# A minibinder at the strand edge of a DUF3071 domain

The surface this binder covers is an exposed β-strand with helices on either side, offering backbone hydrogen bonds, nonpolar side chains and scattered charges. It belongs to a DUF3071 domain-containing protein from *Buchananella hordeovulneris*.

Target sequence: MALVGERWAAVGRAALVVVGQDGVELSLPFHAIQHVSWQEEKGRWQVRLVDPQLVPLDLVPATSEIDDFARALVDAVEHATVYSLTRQLGQGRWVRVTVRQDEAGRLAVDAVGTAQPGVDDAAVAAVVRQARGHVGMDT

Starting binder, 69 residues: MNITREEALEIAKDLFPGHPETWRDILYAYDNGDLRYEIVDTKSGNRWRILTFVYPSGEIAEAQARLPN

Predicted complex (target, then binder):
Amino acid sequence: MALVGERWAAVGRAALVVVGQDGVELSLPFHAIQHVSWQEEKGRWQVRLVDPQLVPLDLVPATSEIDDFARALVDAVEHATVYSLTRQLGQGRWVRVTVRQDEAGRLAVDAVGTAQPGVDDAAVAAVVRQARGHVGMDT
Amino acid sequence: MNITREEALEIAKDLFPGHPETWRDILYAYDNGDLRYEIVDTKSGNRWRILTFVYPSGEIAEAQARLPN
């Protein structure tokens, strides 16, 4: 998919790849991607990473032909996901624990949501234990 | 949604291995009509088991497990 600034994004076999004039600028494994969303107001894909300390990747298309890229990327991120457990915690708070796999089949667990520290800690820990238990990971 | 109580228990053991307290909560949800079970095919060609249930506390949970293709 052509990007603004003479760059290209491609969905590889194991990673999202951004290529510039000087070669590969970024290779982002699908299991490092938490979520992909289209931001209609800005005309861009936002790629949110599993590590919340990392800045989201913005992909601004230079073409109207985006559907094949979008579907391939969403499909690749979904394929890296093996288990997800979401629990409503009350008062609009929630937690989602997701188990993802890399290309070697190694598993990693992430937790996202609006859980309140000191209030929801036991519930979050229980959800993490349940998700890890499903895939045979020690907690 | 057309599963037996026995099937609900087997699904609970598959989704929550080693958590018999959660199996009891899932059966409680089944008995109260607060359990939904689906197998969904996504556009990517993946198949997912999706179990949604309500804990005795009133909290809602949803488990999604990818099935082999």
């Amino acid at each position: 998919m052509a990007l603004v600034g003479e760059r290209w994004a491609a969905v590889g076999r194991a990673a999202l790849v951004v290529v510039g004039q000087d070669g590969v600028e970024l290779s982002l494994p699908f299991h490092a991607i938490q979520h992909v969303s289209w931001q209609e107001e800005k005309g861009r894909w936002q790629v949110r990473l599993v590590d919340p300390q990392l800045v989201p990747l913005d992909l601004v298309p230079a073409t109207s032909e985006i559907d094949d890229f979008a579907r391939a990327l969403v499909d690749a991120v979904e394929h890296a996901t093996v288990y997800s457990l979401t629990r409503q915690l009350g008062q609009g708070r929630w937690v989602r624990v997701t188990v993802r796999q890399d290309e070697a089949g190694r598993l990693a667990v992430d937790a996202v949501g609006t859980a309140q520290p000191g209030v929801d800690d036991a519930a979050v820990a229980a959800v993490v234990r349940q998700a890890r238990g499903h895939v045979g990971m020690d907690t | 949604m057309n599963i037996t109580r026995e099937e609900a228990l087997e699904i609970a053991k598959d989704l929550f291995p080693g958590h018999p307290e959660t199996w009891r909560d899932i059966l409680y949800a089944y008995d109260n009509g607060d359990l939904r079970y689906e197998i969904v095919d996504t556009k990517s060609g993946n198949r997912w088991r999706i179990l949604t249930f309500v804990y005795p506390s009133g909290e809602i949970a949803e488990a999604q497990a990818r099935l082999p293709n």

The binder's third strand pairs with the target strand from Val82 to Gln88. Its first helix and the following loop meet the target helix bearing Gln130 and His134, while its first two strands reach target Asp75 and Glu78. All structures here are computed, and every effect on binding is inferred from them rather than measured. Mutations are always in the binder, and each variant is built on the baseline, the best design so far.

## The paired strand and its flanking loops

The first variant is Pro17Leu/Ser44Lys/Gln64His. Loop residue Pro17 rests against target Gly133 and His134, Ser44 hydrogen-bonds to target Glu78 and touches Asp75, and Gln64 pairs its backbone with target Ser84. The combination is predicted to be unfavorable for binding. His64 keeps the pairing, but Leu17 only grazes Gly133 and Lys44 retains just the Asp75 contact. Binder Thr42 also loses Glu78, and Leu15 its bond to His134, so both flanks appear to loosen.

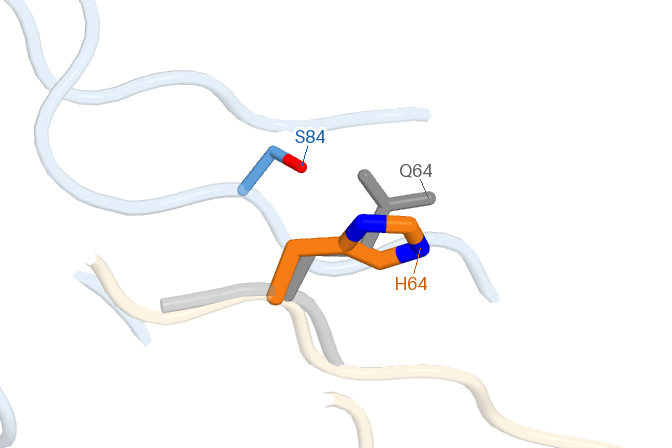
Gln64His beside target Ser84, with the old side chain in gray, the new one in orange and target residues in blue. In every panel, a dashed line is a polar contact in that particular model; the text counts only contacts that most of the models share.

Pro17Leu/Glu62Leu/Ala65Gly changes the same proline and two third-strand residues: Glu62, backbone-paired with target Thr86, and Ala65, which lies against target Tyr83. Carrying these, the binder is expected to bind worse than the baseline. No reliable complex emerges. Glycine may make the strand too flexible, though the mutations cannot be separated.

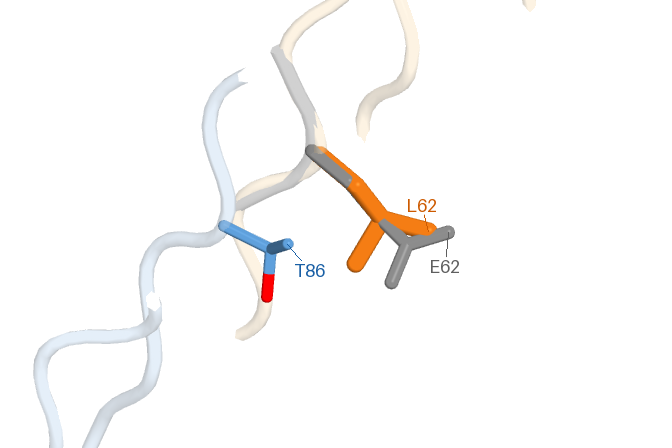
Glu62Leu beside target Thr86.

In Lys43Ile/Tyr55Asn/Arg66Ala, Lys43 has no lasting target contact, and Tyr55 leans on target Arg87. Arg66 hydrogen-bonds to the backbone of target His79 and Thr81, touches His79 and Val82, and pairs with the Val82 backbone. The set greatly impairs predicted binding. The binder's position becomes uncertain, plausibly because side chains at both ends of the strand pairing are shortened.

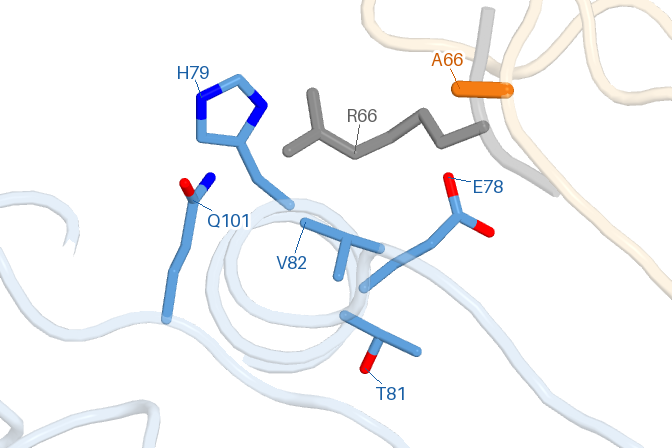
Arg66Ala overlaid on the baseline pose, near target His79, Thr81 and Val82.

Pro17Asp/Thr42Met/Glu62Thr replaces the proline against target Gly133 and His134, the threonine hydrogen-bonded to target Glu78, and the glutamate paired with target Thr86. Of baseline and variant, the better predicted binder is the baseline. Thr62 still pairs, but Met42 touches Glu78 without a hydrogen bond, and Asp17 makes no lasting contact. Binder Leu15 again loses its bond to His134, suggesting that the rigid proline helps position the neighboring backbone.

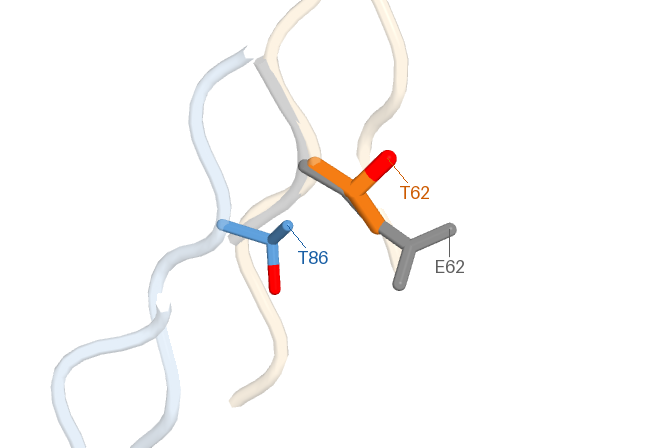
Glu62Thr beside target Thr86.

## Along the target strand

Leu15Ser/Ala61Met/Gln64Arg alters two residues that bond through their backbones, Leu15 to target Tyr83 and His134 and Gln64 to target Ser84, along with Ala61, which just brushes target Thr86 and Arg87. With these, the modelled binder holds the target far more firmly, and all three enter the baseline. Ser15 and Arg64 keep the backbone bonds, while Met61 reaches target Leu85 and Arg87. Added nonpolar contact is a plausible cause, although no variant isolates it.

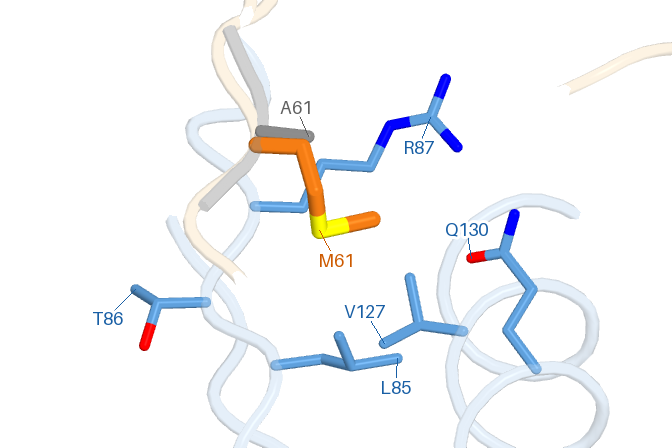
Ala61Met among target Leu85, Thr86, Arg87, Val127 and Gln130.

Arg66Trp replaces the third-strand arginine that bonds to the backbone of target His79 and Thr81. It is predicted to be strongly unfavorable, and no dependable binding arrangement is found. A rigid indole probably cannot reproduce the way a guanidinium group donates hydrogen bonds to backbone carbonyls at the end of a helix.

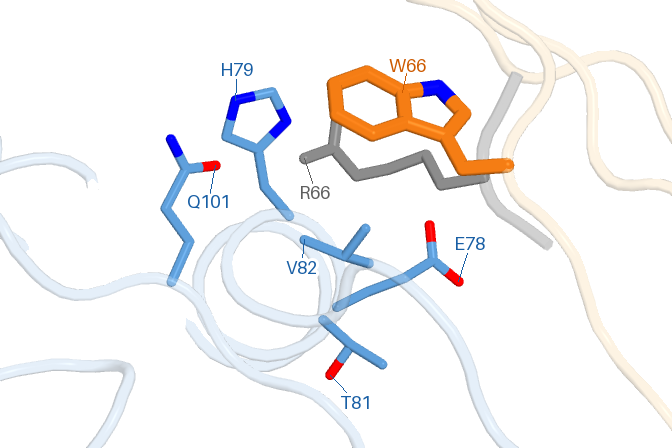
Arg66Trp superimposed on the baseline pose, near target His79, Thr81 and Val82.

Thr42Ile/Glu62Lys/Arg66Lys changes the partners of target Glu78, Thr86 and the His79 to Val82 stretch, respectively. The resulting binder is computed to bind much worse than the baseline, with no settled placement. Isoleucine lacks the hydroxyl for Glu78, and lysine keeps arginine's charge without its broad hydrogen-bonding head. Either loss, or the charge reversal at 62, could contribute.

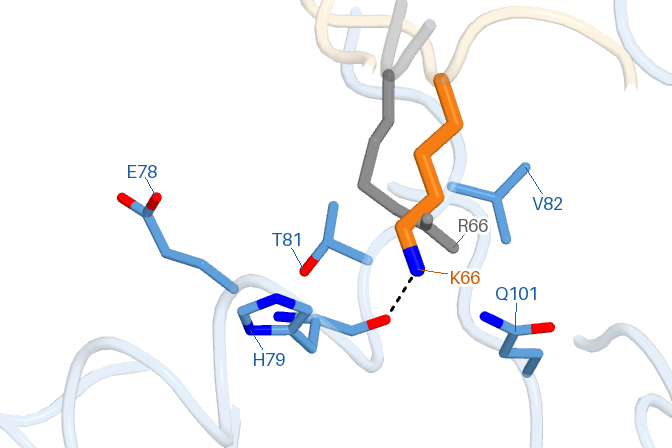
Arg66Lys near target Glu78, His79, Thr81 and Val82.

Tyr55Trp enlarges the second-strand ring that leans on target Arg87. It sharply impairs predicted binding, and the model cannot place the binder with confidence. Both rings can stack with arginine in general, so this site probably demands a particular size and shape.

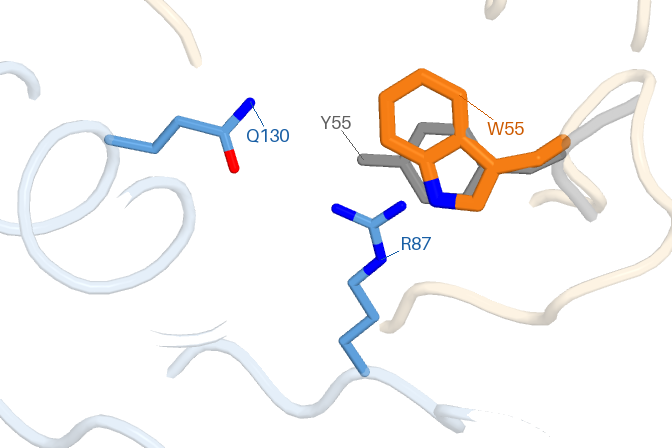
Tyr55Trp near target Arg87 and Gln130.

In Trp48Tyr/Met61Leu/Arg64Ala, second-strand Trp48 covers target Glu78 and Thr81, Met61 lies on target Leu85 and Arg87, and Arg64 pairs with target Ser84. The comparison gives the baseline as the better predicted binder by far. The variant has no well-defined complex. A smaller ring, a branched chain and a truncation might each cost surface fit.

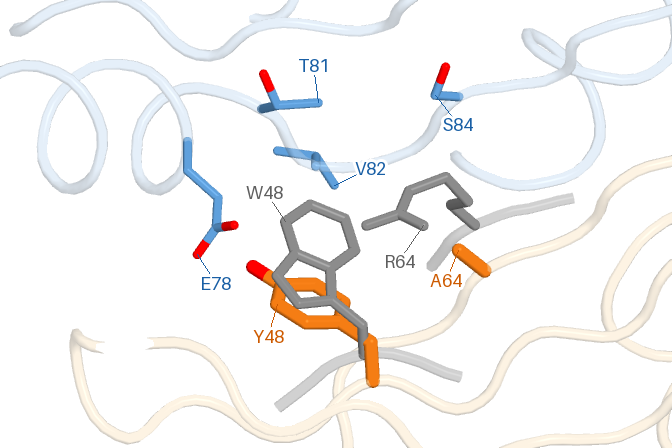
Trp48Tyr and Arg64Ala overlaid on the baseline pose, with target Glu78, Thr81, Val82 and Ser84.

## The helical flank and the third strand

Pro20Lys changes a second-helix residue with no persistent target contact. With it, the binder is expected to hold the target about as firmly, and the baseline stays. Lys20 also makes no lasting contact, which probably explains the tolerance, though binder Asn46 newly touches target Glu78.

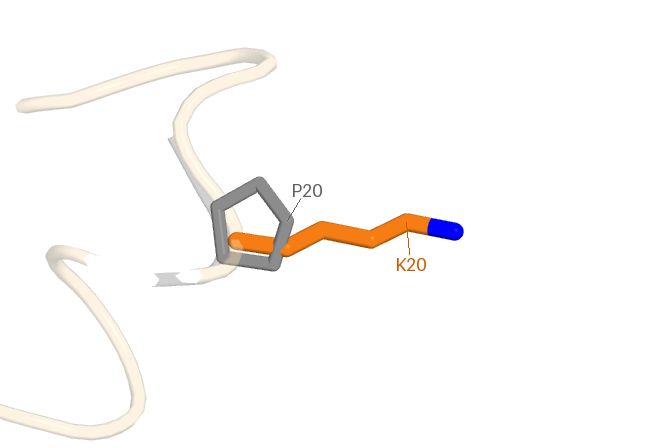
Pro20Lys, with no target residue close enough to be drawn.

Phe16Gln replaces the loop ring that sits against target Leu85 and Gln130. The mutation is computed to be highly unfavorable. Gln16 hydrogen-bonds to target Tyr83 and the Gln130 backbone, but no longer touches Leu85. Binder Ser15 trades its backbone bond to Tyr83 for another hydrogen bond, and Asp14 and Pro17 lose target His134. New polar bonds apparently cannot repay the loss of nonpolar packing.

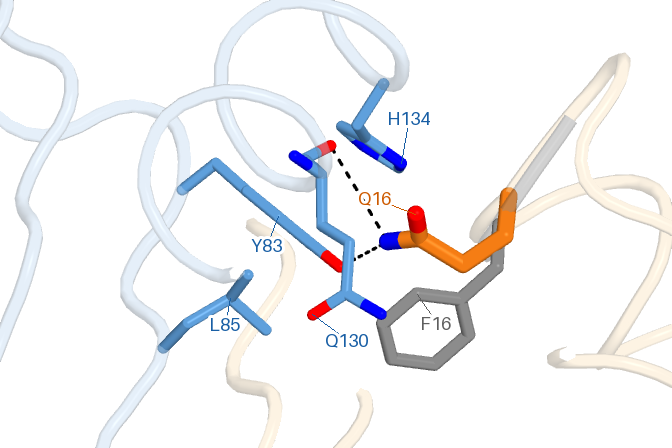
Phe16Gln among target Tyr83, Leu85, Gln130 and His134.

Ile60Met concerns a third-strand residue that pairs with and lies against target Gln88. Carrying it, the binder is predicted to bind much like the baseline, which is retained. Met60 keeps both interactions and adds a backbone hydrogen bond to Gln88, which binder Glu59 now also touches. This position seems to work mainly through its backbone.

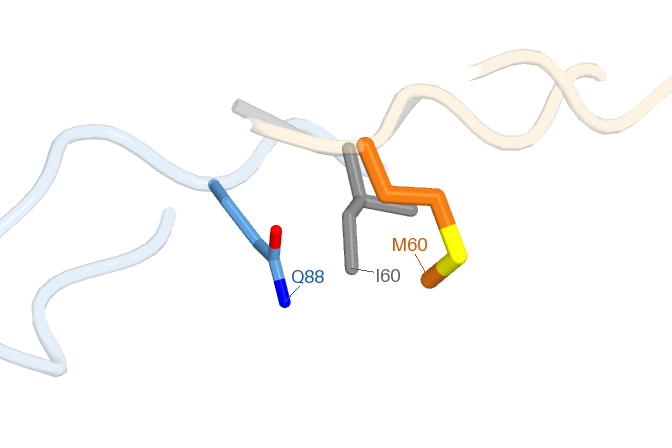
Ile60Met beside target Gln88.

Met61Arg/Glu62Gln/Arg64Ala alters the methionine on target Leu85 and Arg87 and the residues paired with target Thr86 and Ser84. Together they severely impair modelled binding, leaving the complex unresolved. Arg61 would put a positive charge beside a leucine and another arginine, a likely mismatch, though the other mutations may share the blame.

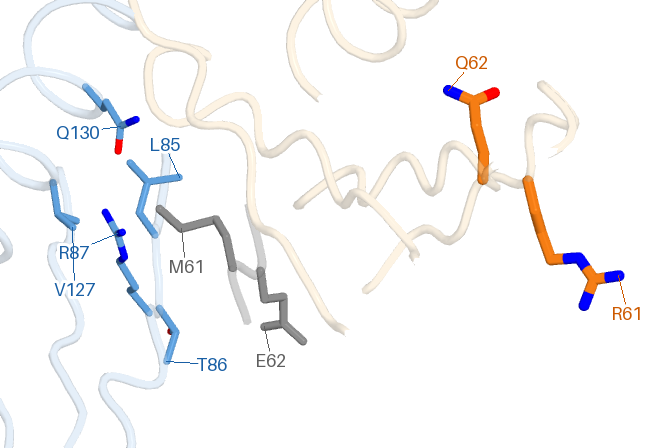
Met61Arg and Glu62Gln laid onto the baseline pose, near target Leu85, Thr86 and Arg87.

Arg66Ala, now alone, removes the side chain that reaches the backbone of target His79 and Thr81. Between the two designs, the prediction heavily favors the baseline. The variant finds no reliable position. Alanine could still pair with target Val82 through its backbone, so the arginine side chain itself appears necessary.

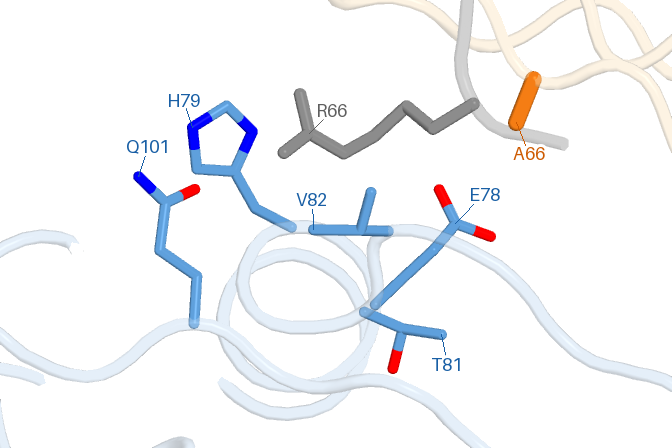
Arg66Ala alone, overlaid on the baseline pose near target His79, Thr81 and Val82.

Phe16Tyr/Arg49Leu/Glu62Gln changes the ring on target Leu85 and Gln130, a second-strand arginine that skims target His134, and the partner of target Thr86. With these, the predicted hold is far weaker, and no convincing complex forms. A hydroxyl may suit the nonpolar site at 16 poorly, but its effect is not isolated.

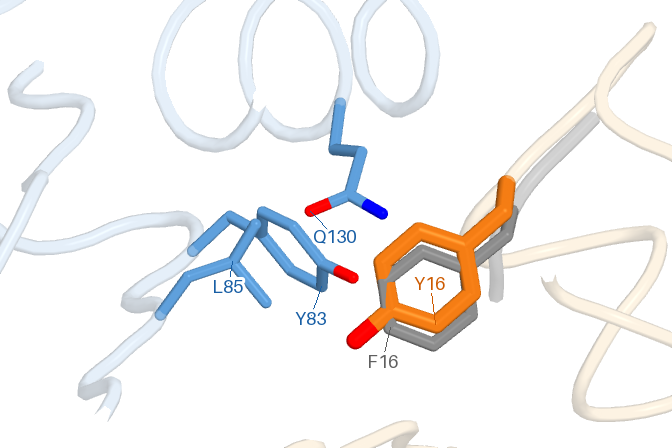
Phe16Tyr superimposed on the baseline pose, near target Tyr83, Leu85 and Gln130.

Ser15Pro/Phe16Thr/Glu62Tyr replaces the serine whose backbone bonds to target Tyr83 and His134, the ring on target Leu85, and the glutamate opposite target Thr86. The combination is expected to be very unfavorable, with the binder's placement left uncertain. Proline may distort the end of the first helix, and threonine is probably too short to stand in for the ring.

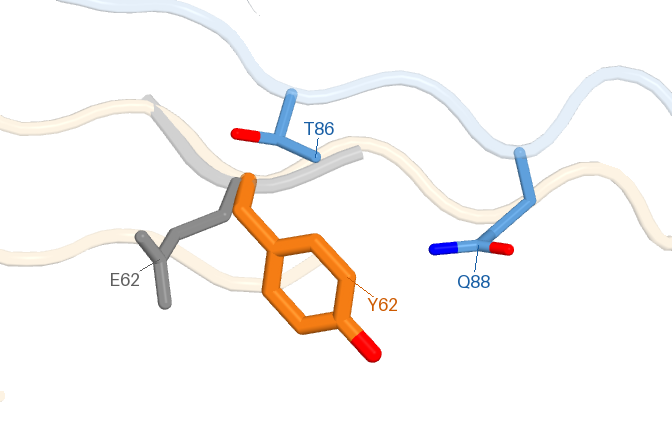
Glu62Tyr near target Thr86 and Gln88.

## The acidic patch and the strand face

Lys43Gly removes a side chain with no stable target contact, at the end of the first strand. Carrying it, the binder is predicted to bind better, and this variant becomes the baseline. Gly43 makes no lasting contact either, but neighboring Ser44 gains a hydrogen bond to target Asp75. Glycine's backbone freedom may let the turn settle against the acidic helix.

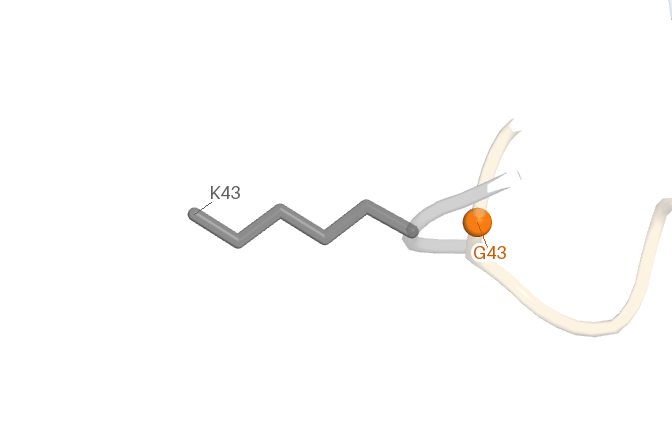
Lys43Gly, with no target residue near enough to be shown.

Met61Phe puts a ring in place of the flexible chain on target Leu85 and Arg87. It greatly impairs computed binding. Phe61 touches the same residues and binder Arg66 gains a bond to the target Glu78 backbone, but binder Tyr55 loses target Arg87 and Glu59 loses target Leu89. The rigid ring likely crowds its neighbors.

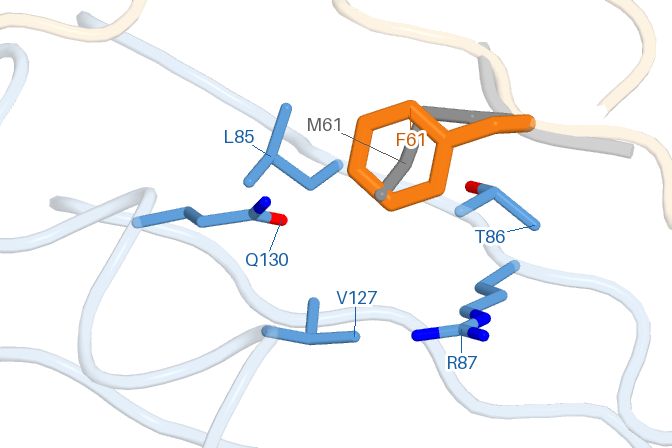
Met61Phe among target Leu85, Thr86, Arg87, Val127 and Gln130.

In Asn46Lys/Tyr55Asp/Arg66Gln, Asn46 hydrogen-bonds to target Glu78 and His79, Tyr55 leans on target Arg87, and Arg66 bonds to the target backbone at His79 and Thr81. Of the two designs, the baseline is by far the better predicted binder. The variant cannot be reliably placed. Lys46 and Asp55 offer complementary charges, but these apparently cannot make up for the side chains removed.

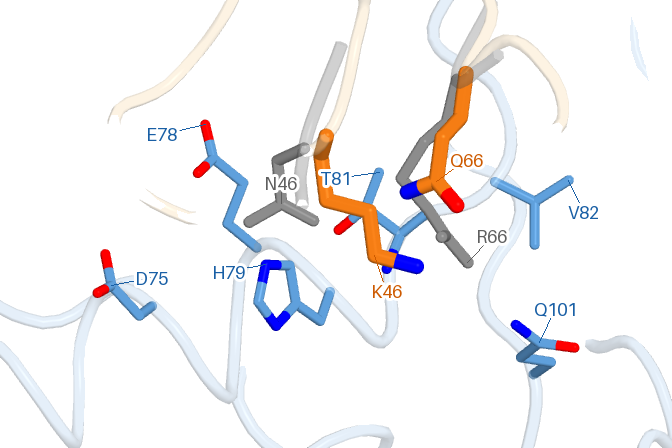
Arg66Gln and Asn46Lys near target Asp75, Glu78, His79, Thr81 and Val82.

## What the surface asks of a binder

The best design carries Leu15Ser/Lys43Gly/Ala61Met/Arg64 in place of Gln64. It is predicted to bind far better than the starting binder, with a confidently modelled interface.

Final sequence: MNITREEALEIAKDSFPGHPETWRDILYAYDNGDLRYEIVDTGSGNRWRILTFVYPSGEIMEARARLPN

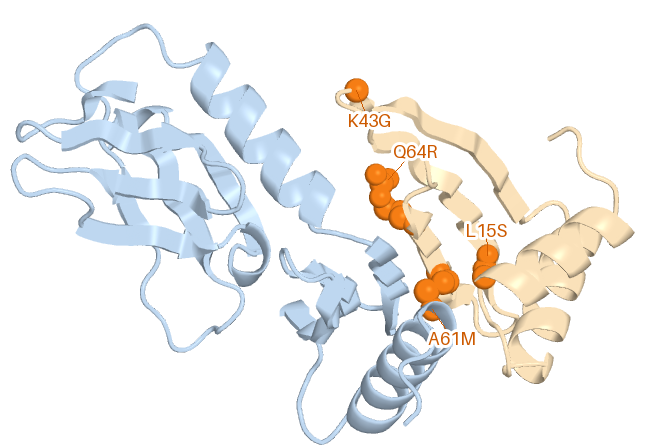
The final complex, with the target in pale blue, the binder in pale orange and side chains that differ from the start as orange spheres.

The predictions favor a strand whose positions 60, 62, 64 and 66 pair with target Gln88, Thr86, Ser84 and Val82. At one end they favor Arg66, bonded to the target backbone, and at the other Tyr55 against target Arg87, which also forms a salt bridge with binder Glu59. Target Leu85 is best served by nonpolar partners of the right shape, Phe16 and a flexible Met61.

On the flanks, the models favor glycine at 43 and, on less direct evidence, Pro17 against target His134 and small polar residues at 42, 44 and 46, with Trp48, around target Asp75 and Glu78. Positions 20 and 60 tolerate the substitutions tried. The changes to avoid are replacing Arg66, making position 16 polar, and adding bulkier rings at 55 or 61.